The target is nucleoid-associated protein Spith_2279 from the bacterium Spirochaeta thermophila, shown here as a sequence that may be one domain of the whole. Proteins of this class associate with bacterial DNA. The binder is a 92-residue helical miniprotein.

Target sequence: MNPFDVLKQLQDLPERMQRIQETLTELRVTGSAGGGMVEVEVGGDFSVHRVKIDPEAVDPNDVALLEDLVKAALTNALGKLRTELVGKLQSGIFPPLLGGA

Starting binder sequence: SRDEEIKEEMVRELMSAFEAGSLVRAVLIVDSYYLRLEELRKKGVDPAEVLSSAREAVREEVSKRGFSPKQKQIAKLAGYLILLYSVLADAQ

The site on the target combines a helical surface and a loop-rich edge. One helix offers Leu10, Leu13, Pro14, Met17, Gln18, Ile20, Gln21, Leu24 and Thr25; another offers Arg82, Leu85, Val86 and Leu89. Around them lie the loop residues Gly44 to Phe46 and the tail from Ile93 to Ala101. The surface is mostly greasy, with polar groups at its margins. The binder meets it with its helices 2 and 4. Nobody has measured binding here: the structures and the outcomes below are both computed by a structure prediction model. Each variant is compared with the incumbent, the best design so far.

The first variant carries Asp31→Glu, in binder helix 2, and is predicted to be tolerated, about level with the incumbent, which stays. Asp31 packs against target Pro96 and Leu98 and hydrogen-bonds to the backbone of Leu97 and Leu98. Glu31 keeps all of this and adds packing on Leu97, while binder Tyr85 loses Pro96. Both side chains are acidic, which probably explains the small difference.

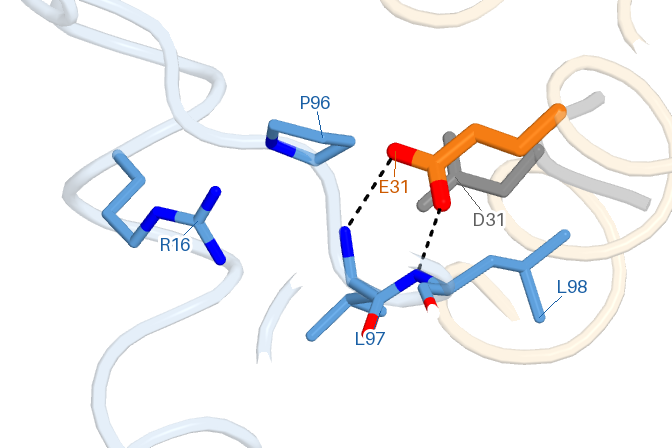
Asp31→Glu beside target residues Arg16, Pro96, Leu97 and Leu98, with the old side chain gray, the new one orange and the target's residues blue. The close-ups each come from a single predicted structure, whose polar contacts are dashed; some don't hold up in repeat predictions, and the text doesn't count them.

Next comes Leu28→Gly, also in helix 2. It too is predicted to be tolerated, with no clear change, and the incumbent stays. Leu28 packs on target Leu98; Gly28 has no side chain and makes no lasting contact. Binder Leu23, Leu35 and Tyr85 each lose a contact as well, so the contacts do not explain why the cost is so small.

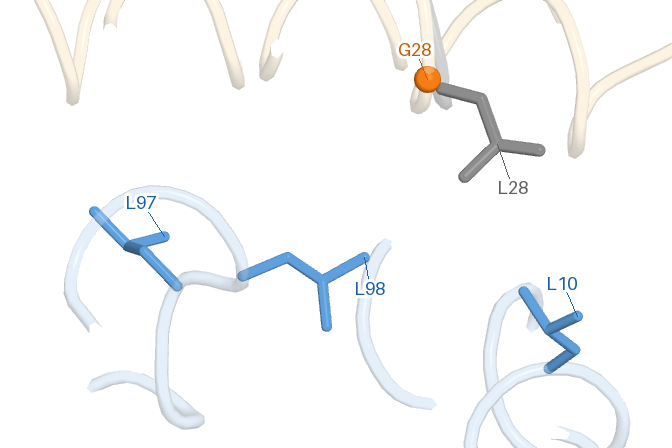
Leu28→Gly, with target residues Leu10, Leu97 and Leu98.

The third variant combines Leu23→Met / Asp31→Val / Asp90→Lys, and comes out behind in the prediction. Before the edits, Leu23 packs on target Leu13 and Met17, Asp31 holds the tail backbone, and Asp90 forms a salt bridge with target Arg82. Afterwards the model places none of the three new side chains reliably. Lys90 would put positive charge near positive Arg82, a likely handicap, but the edits are not separated. The incumbent stays.

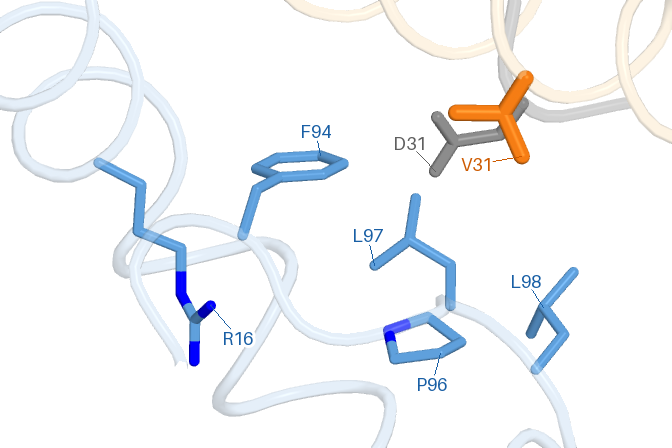
Asp31→Val, with target residues Arg16, Phe94, Pro96, Leu97 and Leu98.

Leu35→His / Tyr80→Phe / Leu88→Val is a further triple edit, and its predicted effect is negative. In the incumbent, Leu35 packs on target Leu98 and Gly99, Tyr80 lies over Gln21, Leu24 and Thr25, and Leu88 only grazes Leu89. The new side chains have no dependable modelled position. Phe80 lacks tyrosine's hydroxyl and His35 is more polar than leucine; either may contribute, but the blame cannot be divided. The incumbent remains the starting design.

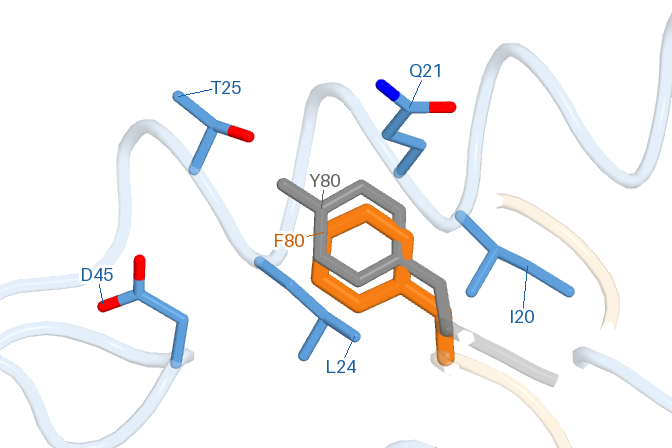
Tyr80→Phe, with target residues Ile20, Gln21, Leu24, Thr25 and Asp45.

Asp31→Glu returns in the next variant, now as Asp31→Glu / Leu77→Trp / Leu83→Ile. It comes out far ahead in the prediction and becomes the incumbent. On helix 4, Leu77 packs on target Met17 and Gln21; Trp77 covers Pro14, Met17, Gln18 and Gln21 and hydrogen-bonds to Gln21. Ile83 keeps leucine's contacts with Asp45 and Phe46, and Glu31 still reaches the backbone of Leu98. Tryptophan's large aromatic surface is a plausible source of the gain, though this variant alone does not isolate it.

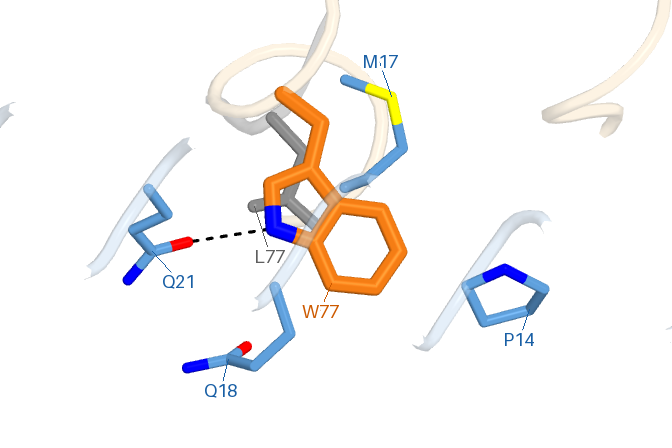
Leu77→Trp, with target residues Pro14, Met17, Gln18 and Gln21.

On the new incumbent, Leu23→Trp is predicted to be strongly damaging. Leu23, in helix 2, packs on target Leu13, Pro14 and Met17, whereas Trp23 has no trustworthy placement. The bulkier ring system probably does not fit the space that leucine fills, so size that may help at position 77 does not transfer here. The incumbent stays.

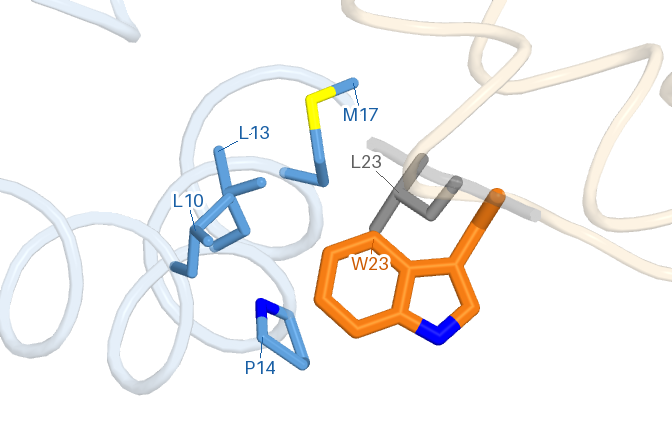
Leu23→Trp, with target residues Leu10, Leu13, Pro14 and Met17.

Leu28→Arg / Ile83→Val / Val87→Ala comes out behind in the prediction, leaving the incumbent in place. Arg28 has only a marginal contact with target Leu98, where Leu28 packed. Val83 keeps Phe46 but loses Asp45, and Ala87 keeps Leu85 but loses Phe46 and Leu89. Two of the edits trim greasy side chains, which likely weakens the packing, though no single edit can be held responsible.

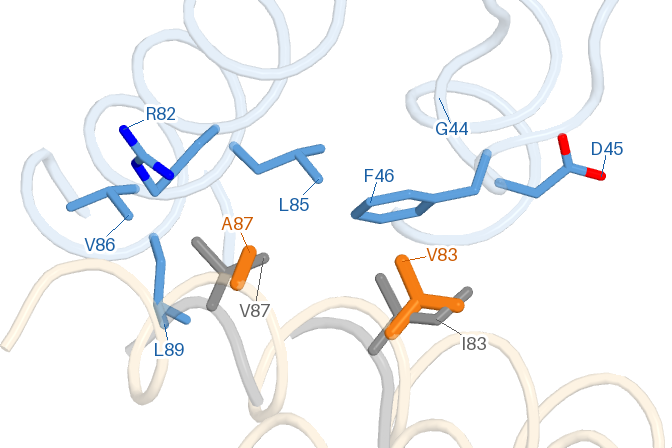
Val87→Ala and Ile83→Val, with target residues Gly44, Asp45, Phe46, Arg82, Leu85, Val86 and Leu89.

With Gln73→His, in helix 4, the modelled interaction gets weaker. Gln73 hydrogen-bonds to target Gln21; His73 makes only slight contact with the same residue. The missing hydrogen bond is the likeliest reason, since both side chains are polar. The edit is not carried forward.

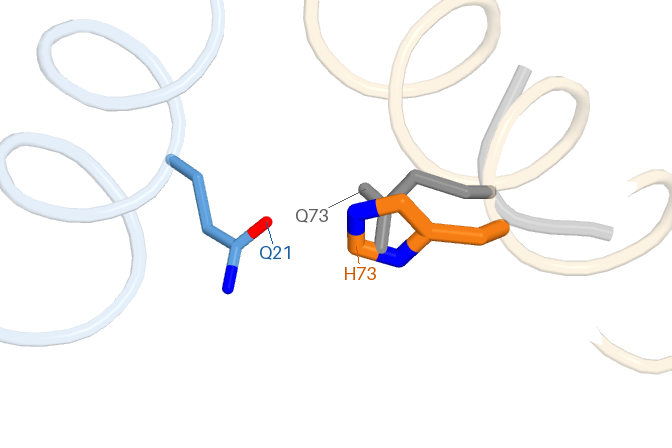
Gln73→His, with target residue Gln21.

Trp77→Leu restores the starting residue at that position while keeping Glu31 and Ile83. Its predicted effect is strongly negative. Leu77 retains Met17 and Gln21 but gives up Pro14, Gln18 and the hydrogen bond to Gln21; elsewhere, binder Arg55 loses its hydrogen bond to the backbone of Asp45. This isolates tryptophan as a major contributor to the incumbent's predicted strength, probably through its broader surface. The incumbent keeps Trp77.

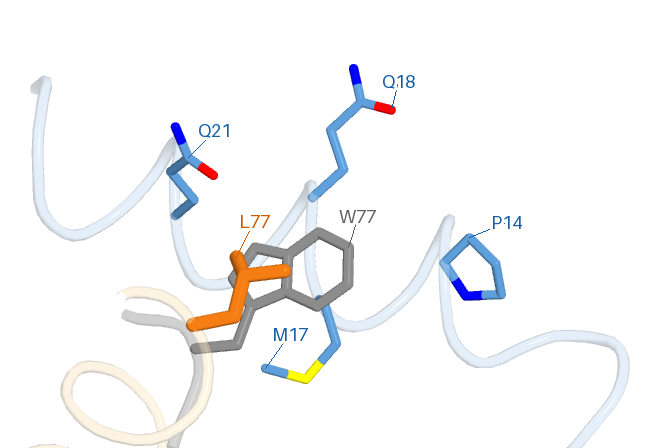
Trp77→Leu, with target residues Pro14, Met17, Gln18 and Gln21.

Also in helix 4, Leu84→Pro is predicted to be severely damaging. Leu84 packs on target Ile20, Leu24 and Phe94, and Pro84 has no firm position in the model. Proline tends to disrupt helices, so the harm may extend beyond one side chain's contacts. The incumbent is unchanged.

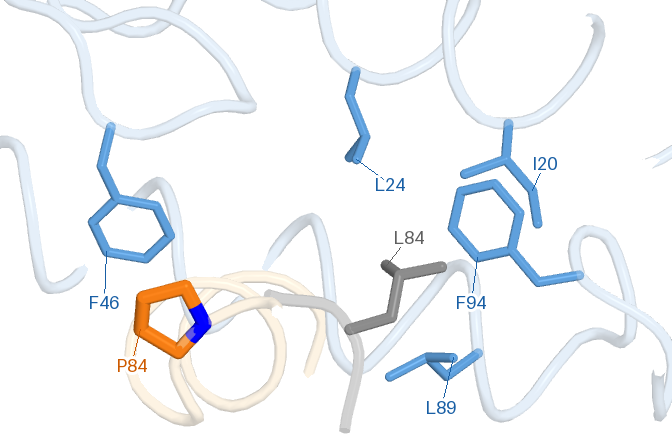
Leu84→Pro, the variant laid onto the earlier design's pose, with target residues Ile20, Leu24, Phe46, Leu89 and Phe94.

Val27→Met / Tyr80→Leu / Leu84→Met falls far behind in the prediction. Met27 swaps target Leu98 for Met17. Leu80 keeps Gln21 and Leu24 but drops Thr25 and Asp45, while Met84 keeps Leu24, gains Leu89 and loses Ile20 and Phe94. Losing tyrosine's aromatic, partly polar side chain may matter, but the three edits remain entangled. The incumbent stands.

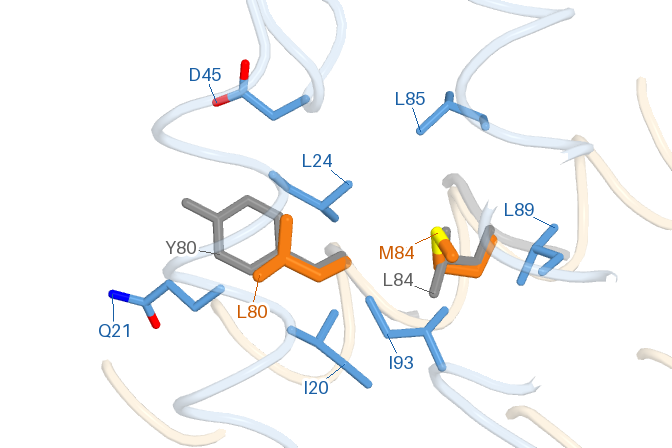
Tyr80→Leu and Leu84→Met, with target residues Ile20, Gln21, Leu24, Asp45, Leu85, Leu89 and Ile93.

Position 23 is tested again with Leu23→Ser, which is predicted to be damaging. The small, polar Ser23 just brushes target Leu13 and no longer packs on Pro14 or Met17. Binder Val24, Val27 and Glu31 each pick up a contact, yet these do not make up for the change. A polar side chain probably suits this greasy patch poorly. The incumbent stays.

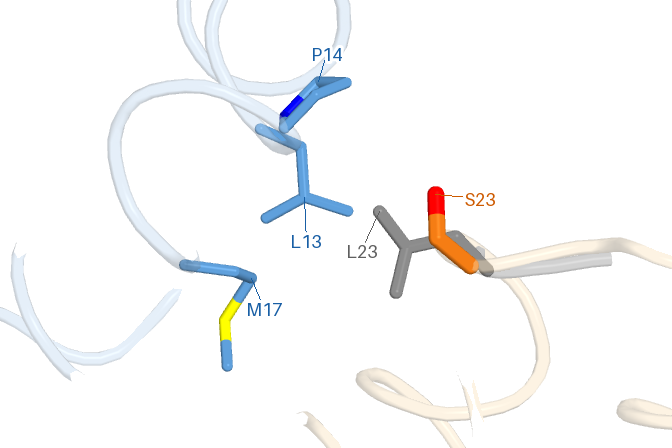
Leu23→Ser, with target residues Leu13, Pro14 and Met17.

Leu23→Lys / Leu28→Ile / Val87→Gly is another triple edit, and it too is predicted to be highly damaging. Leu23 and Leu28 pack on the greasy surface, and Val87 covers target Phe46, Leu85 and Leu89; none of the replacements settles into a reliable pose. Lys23 brings charge to a nonpolar patch and Gly87 removes a side chain, both plausible costs, but their shares are unknown. The incumbent is retained.

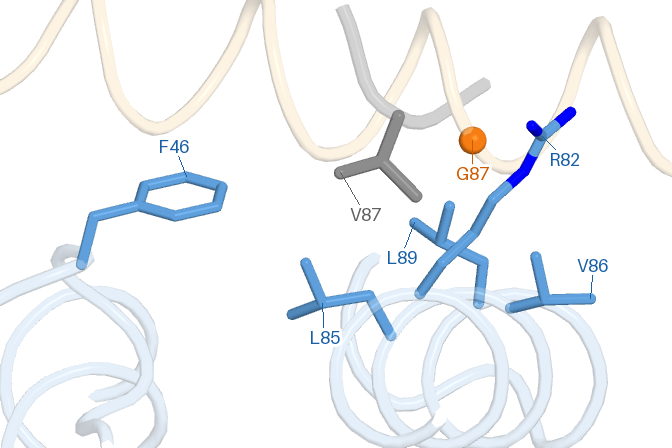
Val87→Gly, with target residues Phe46, Arg82, Leu85, Val86 and Leu89.

Leu88→Lys, in helix 4, comes out ahead in the prediction and becomes the incumbent. Leu88 makes little contact with target Leu89, while Lys88 hydrogen-bonds to the backbone of Ala101 in the tail. Nearby, Val27 gains Phe94, Leu28 gains Leu97 and Glu31 gains Pro96, although Leu84 loses Phe94. The new polar contact likely outweighs the little that leucine offered.

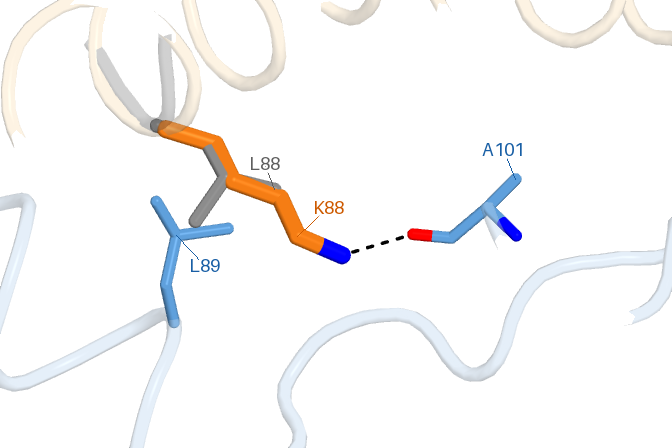
Leu88→Lys, with target residues Leu89 and Ala101.

Against this design, Glu31→Lys is predicted to be neutral, and the incumbent stays. Glu31 packs on Pro96, Leu97, Leu98 and Ala101 and hydrogen-bonds to the backbone of Leu97 and Leu98. Lys31 loses that packing but hydrogen-bonds to the backbone of Leu97, Leu98 and Gly99. Either charge can evidently be modelled against this backbone, which may explain the balance.

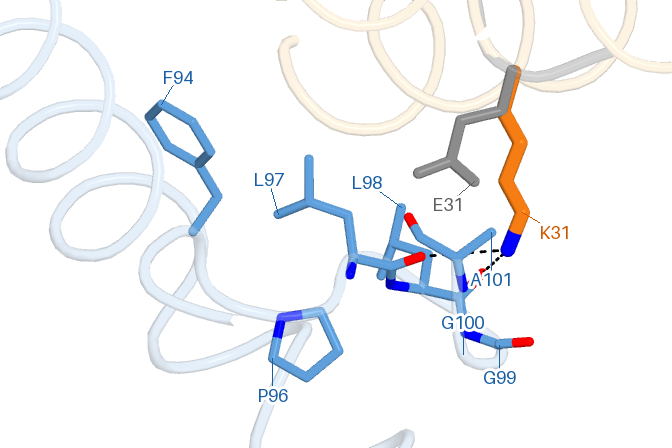
Glu31→Lys, with target residues Phe94, Pro96, Leu97, Leu98, Gly99, Gly100 and Ala101.

Leu23→Ala comes out behind in the prediction, so the incumbent is kept. Ala23 is nonpolar but small: it touches Leu13 only lightly and loses Pro14 and Met17. Binder Ile83 and Val87 also lose a contact each. Lost greasy surface is the probable reason.

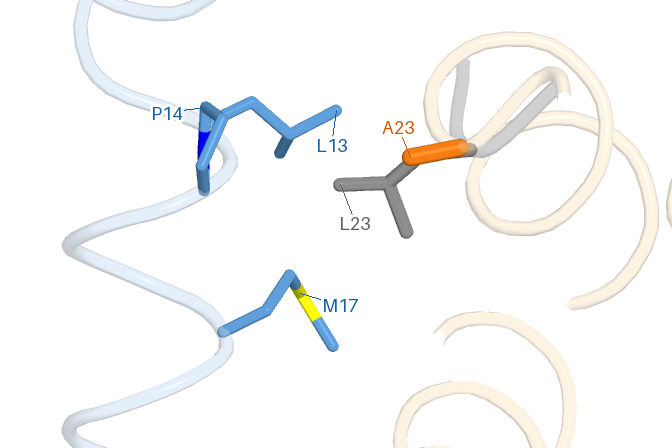
Leu23→Ala, with target residues Leu13, Pro14 and Met17.

The overall best is therefore the design with Asp31→Glu / Leu77→Trp / Leu83→Ile / Leu88→Lys, predicted to be far stronger than the start.

Final binder sequence: SRDEEIKEEMVRELMSAFEAGSLVRAVLIVESYYLRLEELRKKGVDPAEVLSSAREAVREEVSKRGFSPKQKQIAKWAGYLIILYSVKADAQ

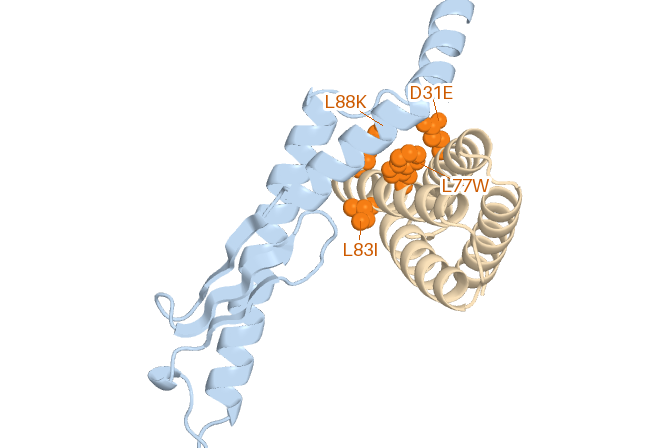
The whole final complex, with the target pale blue, the binder pale orange and the side chains that differ from the start as orange spheres.

What the predictions favor is a greasy core with selected polar contacts around it. Position 77 wants tryptophan over Pro14, Met17, Gln18 and Gln21. Position 23 wants leucine: alanine, serine and tryptophan all fare worse alone, so small, polar and oversized side chains are best avoided there. Position 84 should keep its leucine and certainly avoid proline. Glutamine at 73 is preferred to histidine for its contact with Gln21, and lysine at 88 to leucine for its reach to the tail backbone. Position 31 accepts aspartate, glutamate or lysine, all able to hydrogen-bond to that backbone; valine appears only in a losing combination. Position 28 is less clear, since glycine is tolerated in the starting design, while arginine and isoleucine are seen only among other edits. Keeping Tyr80, Val87 and Asp90, the last paired with Arg82, is sensible but less certain, because their replacements were never tried alone.